# Side-chain swaps in a nanobody against a DUF4258 protein

The target was a DUF4258 domain-containing protein from Cyanobacteriota.

Target sequence: MKLSKILHSLVEKDAKIVAIPEFIIAGTYHDENHAQRRMQQRAINVNMIRVALAYGKYQFHSHARTWTLLDKCLKNTIYDSLIDDLRGLRIIAPIDKEEKCLFITTVYWDFKLAN

Starting nanobody sequence: QVQLVESGGGLVQAGGSLRLSCAVSGRTIRYYPVGWFRQAPGKEREFVAGISSDGRSTYVADSAKGRFTISRDNAKNSVYLQMDSLKPEDTALYYCAATSLPLSPDMADEYNWQYWGQGTQVTVSS

Modelled complex:
């Protein structure tokens, strides 16, 4: 069974995923031809982003919010068997004054992040 | 919340044409690539066509290439599927879907699509 289908079935049943706000990924509407971003976004599906927003280590900085999927974030969750597929996903969004919709500026894999 | 409502389905003879519409509410559609999927009875849902958020890139499944054209009108918050030279094999429930991910050839995977309409029936008689 492919990963996208497995993730879909898990996130559908996860109340923490249901609570995530709607999100928009910057650049999808005016930057489709960037090879670097296209390669990153091609490897990343929407349900991986949802898991990172719900379970990732959240950090608040002066100019941005970040979520990072660490192994310990996923251990002993319904995603435990998928740690190898999810570790290191990192999401960056600006500080949003209105918070009606999460505006994500960057999504990428940080391969330096340890188990 | 993004809400999608399809319309324009119906009964048509083989060789005929239909134009499906996807009306979007709740959010402006300009941020989202949009696609059309279809599901015939007893079959899995399959990708038909997709269009990038700015409308510059389109992808049409091989079974529909040359016959179906996808377009969008962001000012009207709508996406369209023009279906020409219809065949009985095109009979299916047609769904509109939207995603935050950029349009790519791998968009045939239905699990990469975040928002779905309820579908509009297209029936092509021989």
């Amino acid at each position: 069974m492919k990963l996208s289908k497995i993730l879909h079935s898990l996130v559908e049943k996860d109340a923490k995923i249901v609570a995530i706000p709607e999100f928009i990924i910057a650049g999808t509407y005016h930057d489709e031809n960037h090879a670097q971003r296209r390669m990153q976004q091609r490897a990343i599906n929407v349900n991986m982003i949802r898991v990172a927003l719900a379970y990732g280590k959240y950090q608040f900085h002066s100019h941005a919010r970040t979520w990072t999927l660490l192994d310990k974030c996923l251990k002993n969750t319904i995603y435990d068997s998928l740690i190898d597929d999810l570790r290191g996903l990192r999401i960056i969004a600006p500080i949003d004054k209105e918070e009606k919709c999460l505006f994500i500026t960057t999504v990428y894999w940080d391969f330096k992040l340890a188990n | 919340q993004v809400q999608l409502v399809e319309s324009g389905g119906g009964l048509v003879q083989a060789g005929g044409s239909l134009r499906l519409s996807c009306a979007v509410s709740g959010r402006t559609i300009r941020y989202y690539p949009v696609g059309w999927f279809r599901q015939a009875p007893g079959k899995e849902r399959e990708f038909v066509a997709g269009i990038s958020s700015d409308g510059r890139s389109t992808y049409v499944a091989d079974s529909a290439k040359g016959r179906f054209t996808i377009s969008r009108d962001n000012a009207k918050n709508s996406v369209y599927l023009q279906m020409d030279s219809l065949k009985p094999e095109d009979t299916a429930l047609y769904y509109c879907a939207a995603t935050s991910l950029p349009l790519s050839p791998d968009m045939a995977d239905e699990y990469n699509w975040q928002y779905w309409g309820q579908g509009t029936q297209v029936t092509v008689s021989s």

All structures and binding effects here were predicted rather than measured, so experiments might show otherwise.

(1) Y32M replaced a CDR1 tyrosine that rested against target I24. Once the swap was made, the predicted interaction was undermined, and the starting design remained the current lead. M32 made no lasting contact, and the salt bridge to target K2 passed from binder D109 to D106. A flexible methionine probably covered I24 less well than the broad ring.

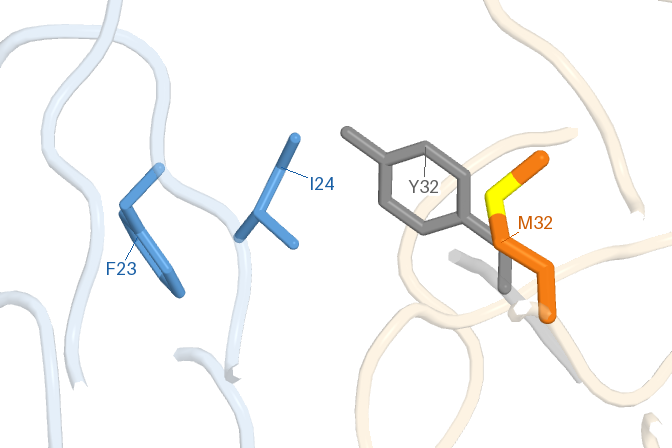
Y32M beside target F23 and I24, with the old side chain gray, the new one orange and target residues blue. Here and below, any dashes link polar atoms that lie close in one sampled model; some don't hold up in repeat predictions, and the text doesn't count them.

(2) Y32V removed the same ring, alongside CDR3 swaps S104N and Y115F. Binder S104 had no steady partner, and Y115 grazed target E22. Relative to the current lead, the swaps made modelled binding neither stronger nor weaker, and they were dropped. In a shifted pose, V32 lost target I24, N104 brushed target A43, and F115 settled against target E22 and I24. The phenylalanine may have compensated for the missing ring.

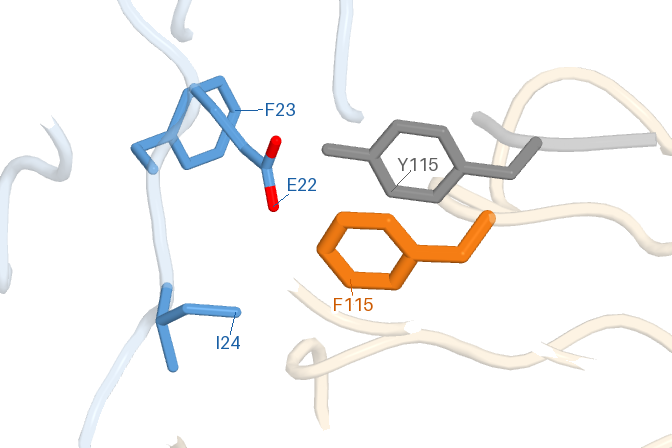
Y115F beside target E22, F23 and I24.

(3) A108P changed a CDR3 alanine with no regular target contact. The predicted consequence was preserved binding, and the lead stood. Proline found no partner either, and the loop apparently tolerated its stiffer backbone.

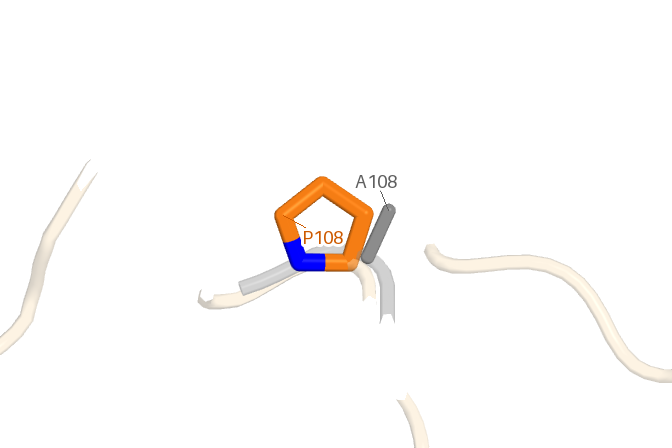
A108P, with no target residue near enough to draw.

(4) L101Y enlarged a CDR3 residue lying against target N45 and V46. Introducing it gave no real shift in computed binding, so leucine stayed. Y101 hydrogen-bonded to the backbone of target I44 and pressed against I44, V46 and I49. However, the pose moved, separating binder Y31, S53 and Q114 from target Y29, T28 and F23, respectively. Gains and losses plausibly cancelled.

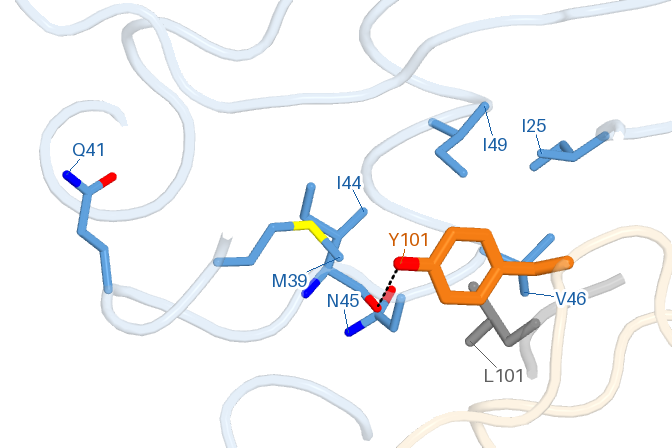
L101Y among target I25, M39, Q41, I44, N45, V46 and I49.

(5) D106E and D109I altered two CDR3 aspartates. D106 had no stable contact, whereas D109 formed a salt bridge with target K2 and a hydrogen bond with target S4. This variant was predicted to perform far worse than the current lead and was discarded. It yielded no reliable pose. Isoleucine could supply neither polar interaction, a possible cause, although D106E may have contributed.

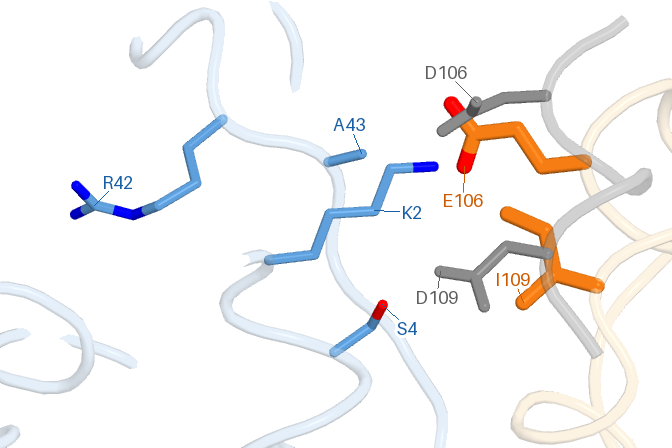
D109I and D106E with target K2, S4, R42 and A43.

(6) N112V and Q114V replaced two CDR3 amides. N112 lightly touched target N45 and V46, while Q114 leaned on target F23 and V46. The computed binding outlook was strongly negative, and the lead was unchanged. The binder could not be placed with confidence. Branched, nonpolar valines perhaps fitted this stretch poorly, but neither swap could be blamed alone.

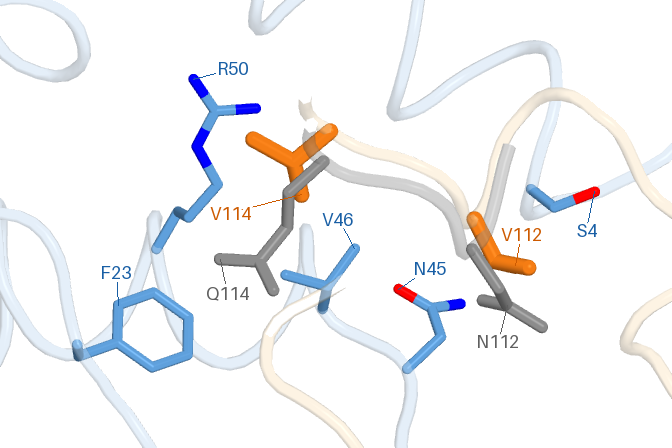
N112V and Q114V with target S4, F23, N45, V46 and R50.

(7) S53I, D109Y and N112Y came together. S53, in CDR2, hydrogen-bonded to the backbone of target T28; D109 engaged target K2 and S4; and N112 skimmed target N45 and V46. Once these swaps were made, the modelled interaction was severely undermined, and none was kept. No dependable pose emerged. The bulkier side chains may have both removed hydrogen bonds and crowded the interface.

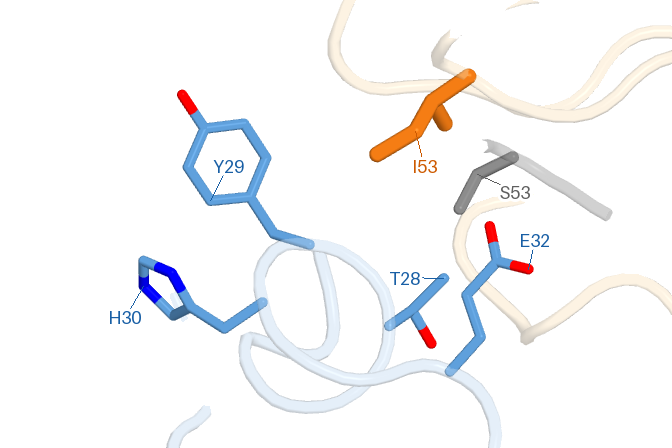
S53I near target T28, Y29, H30 and E32.

(8) R27D reversed the charge of a CDR1 arginine that paired with target E22 and touched target C101, while N112V again removed the amide near target N45. Relative to the current lead, the pair made predicted binding far weaker and was set aside. The pose was uncertain. Aspartate might have been repelled by E22, but N112V was also suspect, as in design 6.

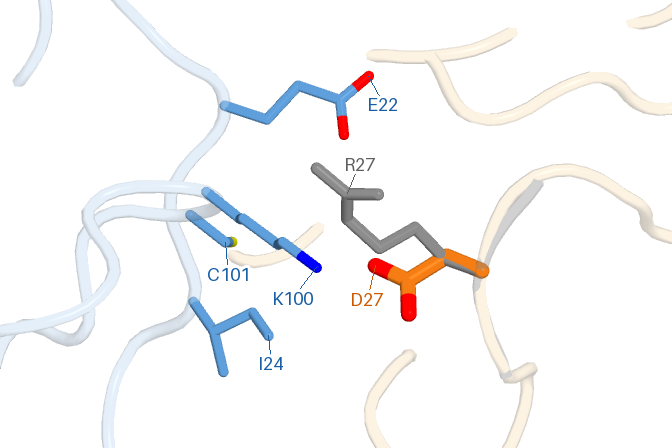
R27D, overlaid on the earlier design's pose, with target E22, I24, K100 and C101.

(9) L101M, D106S and Y111T all fell in CDR3. L101 lay against target N45 and V46, D106 lacked a steady partner, and Y111 covered the target's helical S4, K5 and H8. The predicted consequence was strengthened binding, and this design became the current lead. T111 kept the helix contacts, hydrogen-bonded to target N45 and, through its own backbone, bonded to target N47. Binder N112 also gained a hydrogen bond to N45, and M101 met target I44 and V46. Meanwhile, binder D109 lost its bridge to target K2, and Q114 left target F23. The smaller threonine may have let the loop seat more closely, although the credit belonged to the three swaps jointly.

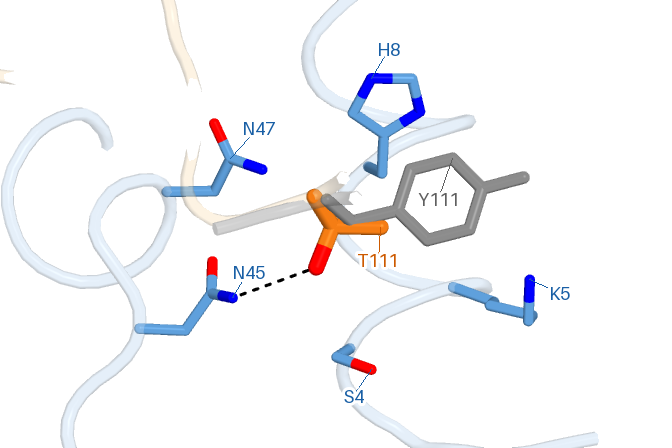
Y111T with target S4, K5, H8, N45 and N47.

(10) S100W, T111S and N112Y were made on that lead. Binder S100 touched target F23 and hydrogen-bonded to its backbone, T111 held the contacts just described, and N112 bonded to target N45 and the V46 backbone. Introducing the swaps brought a steep decline in expected binding, so they were dropped. With no trustworthy pose, the cause stayed open. Large rings at positions 100 and 112 could have obstructed close approach to the target backbone.

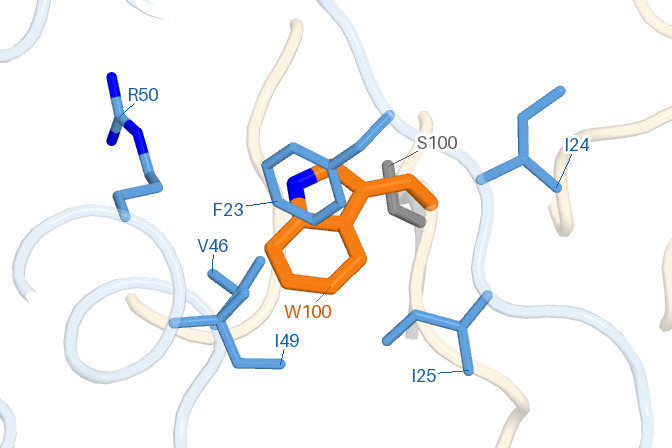
S100W, superimposed on the earlier design's pose, with target F23, I24, I25, V46, I49 and R50.

(11) R27N, T111A and N112P replaced the arginine paired with target E22 and both residues bonded to target N45. Against the target, this variant was modelled as far worse than the current lead, which stood. Its placement was unresolved. Asparagine lacked the positive charge, and the alanine and proline side chains could not hydrogen-bond, so several polar links probably failed together.

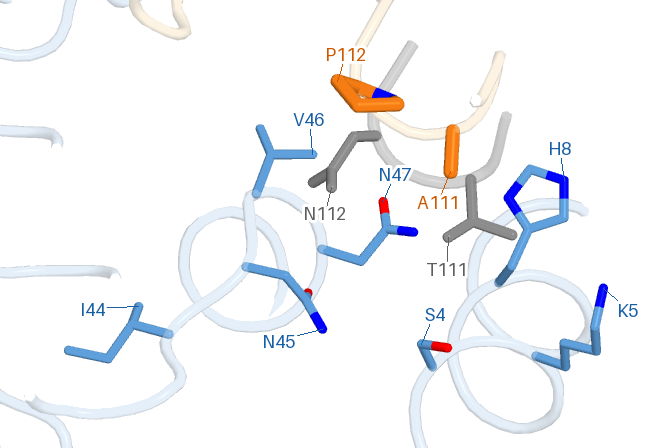
T111A and N112P with target S4, K5, H8, I44, N45, V46 and N47.

(12) Y32E and Y115H exchanged the tyrosines that rested on target I24 and grazed target E22, respectively. The predicted binding outlook was negative, and both tyrosines stayed. The replacements kept those contacts, though binder M101 lost target I44. The contacts explained little, but glutamate may have been ill suited beside nonpolar I24 and acidic E22.

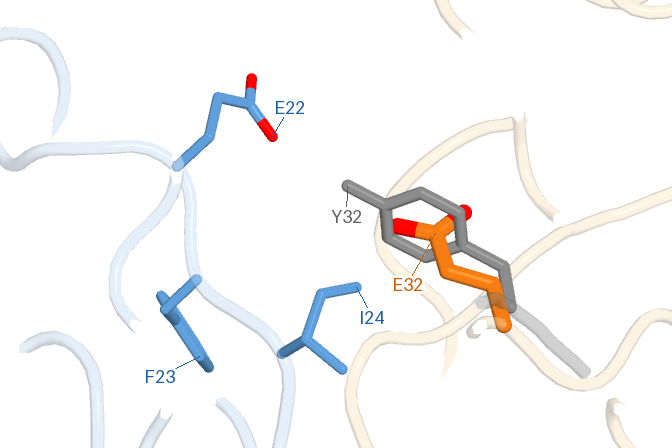
Y32E beside target E22, F23 and I24.

(13) Y31L, S100T and N112V were combined. In the lead, Y31 of CDR1 lay against target I24 and F103, S100 bonded to the target F23 backbone, and N112 engaged target N45 and V46. Once the swaps were made, the computed interaction was greatly undermined, and none was carried forward. No convincing pose was found. Losing the N112 amide was again a plausible cause, though the other swaps could not be excluded.

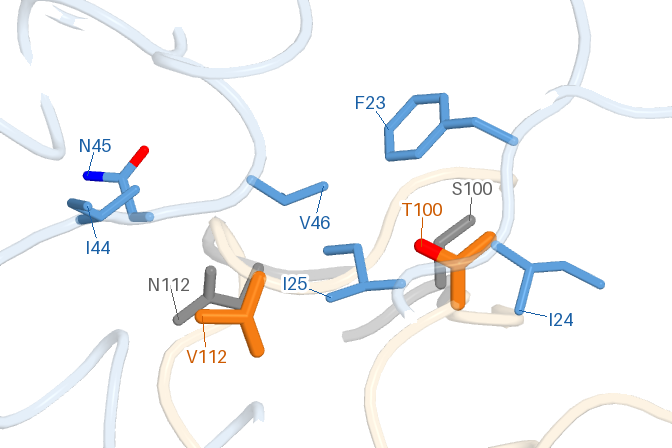
S100T and N112V with target F23, I24, I25, I44, N45 and V46.

(14) Y31D removed the ring from target I24 and F103, while T99S changed a CDR3 residue with no persistent contact. Relative to the current lead, the pair made the predicted interaction stronger, and both swaps were kept. D31 only brushed I24, and S99 had no partner. The pose shifted, bringing binder R30 onto target I24 and F103 and binder Y32 onto target E22. Binder R27 lost its salt bridge, and M101 left target I44. The benefit may have come from this repositioning, which neither swap could claim alone.

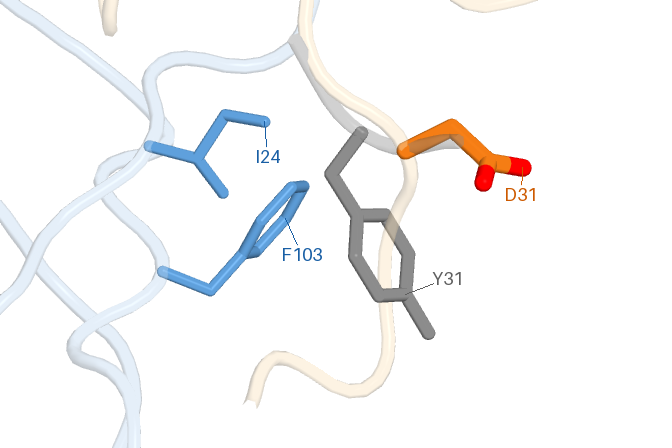
Y31D with target I24 and F103.

(15) I29A shortened a CDR1 residue that made no steady target contact. The modelled consequence was strengthened binding, and this design became the current lead. A29 also stayed off the target, but its neighbors changed partners. Binder T28 met target K100, and D31 formed a salt bridge with that lysine while settling against target I24. Binder R30 left target I24 and F103. Removing bulk probably helped indirectly, by letting CDR1 rearrange.

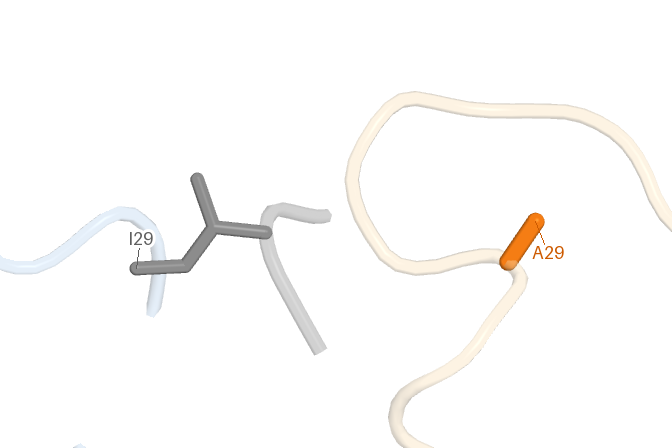
I29A, with the earlier binder overlaid on the variant's pose and no target residue near enough to draw.

The best design overall was design 15, carrying I29A, Y31D, T99S, L101M, D106S and Y111T. It was predicted to bind far better than the start, with a confidently modelled interface.

Final sequence: QVQLVESGGGLVQAGGSLRLSCAVSGRTARDYPVGWFRQAPGKEREFVAGISSDGRSTYVADSAKGRFTISRDNAKNSVYLQMDSLKPEDTALYYCAASSMPLSPSMADETNWQYWGQGTQVTVSS

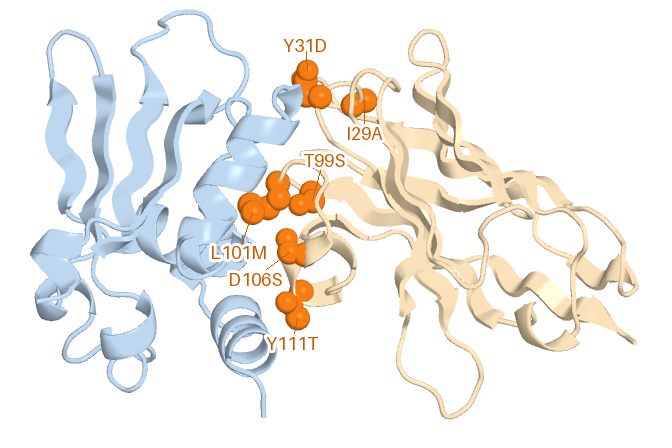
The final complex, with the target pale blue, the binder pale orange and side chains differing from the start as orange spheres.

The predictions favored compact polar residues at the main CDR3 contacts. Binder S100 bonded to the backbone of target F23 and I25, and D109 to target S4. Binder T111 and N112 bonded along target N45 to N47, with T111 also lying against the target's S4, K5 and H8. Packing came from binder M101 and Q114 on target V46, and from P102 on target I25 and Y29. Position 101 accepted several sizeable, mostly nonpolar side chains.

In CDR1, the favored arrangement had a small residue at 29, an acid at 31 facing target K100, and tyrosine at 32 spanning target E22 and I24. Binder R27 and T28 added hydrogen bonds to the target's K100 backbone and E22, respectively.

The predictions argued against removing the binder's Y32 ring without other cover for target I24. They also disfavored every design that replaced binder R27, S100, D109 or, most often, N112. None of those four was swapped alone, so their individual importance remained an inference.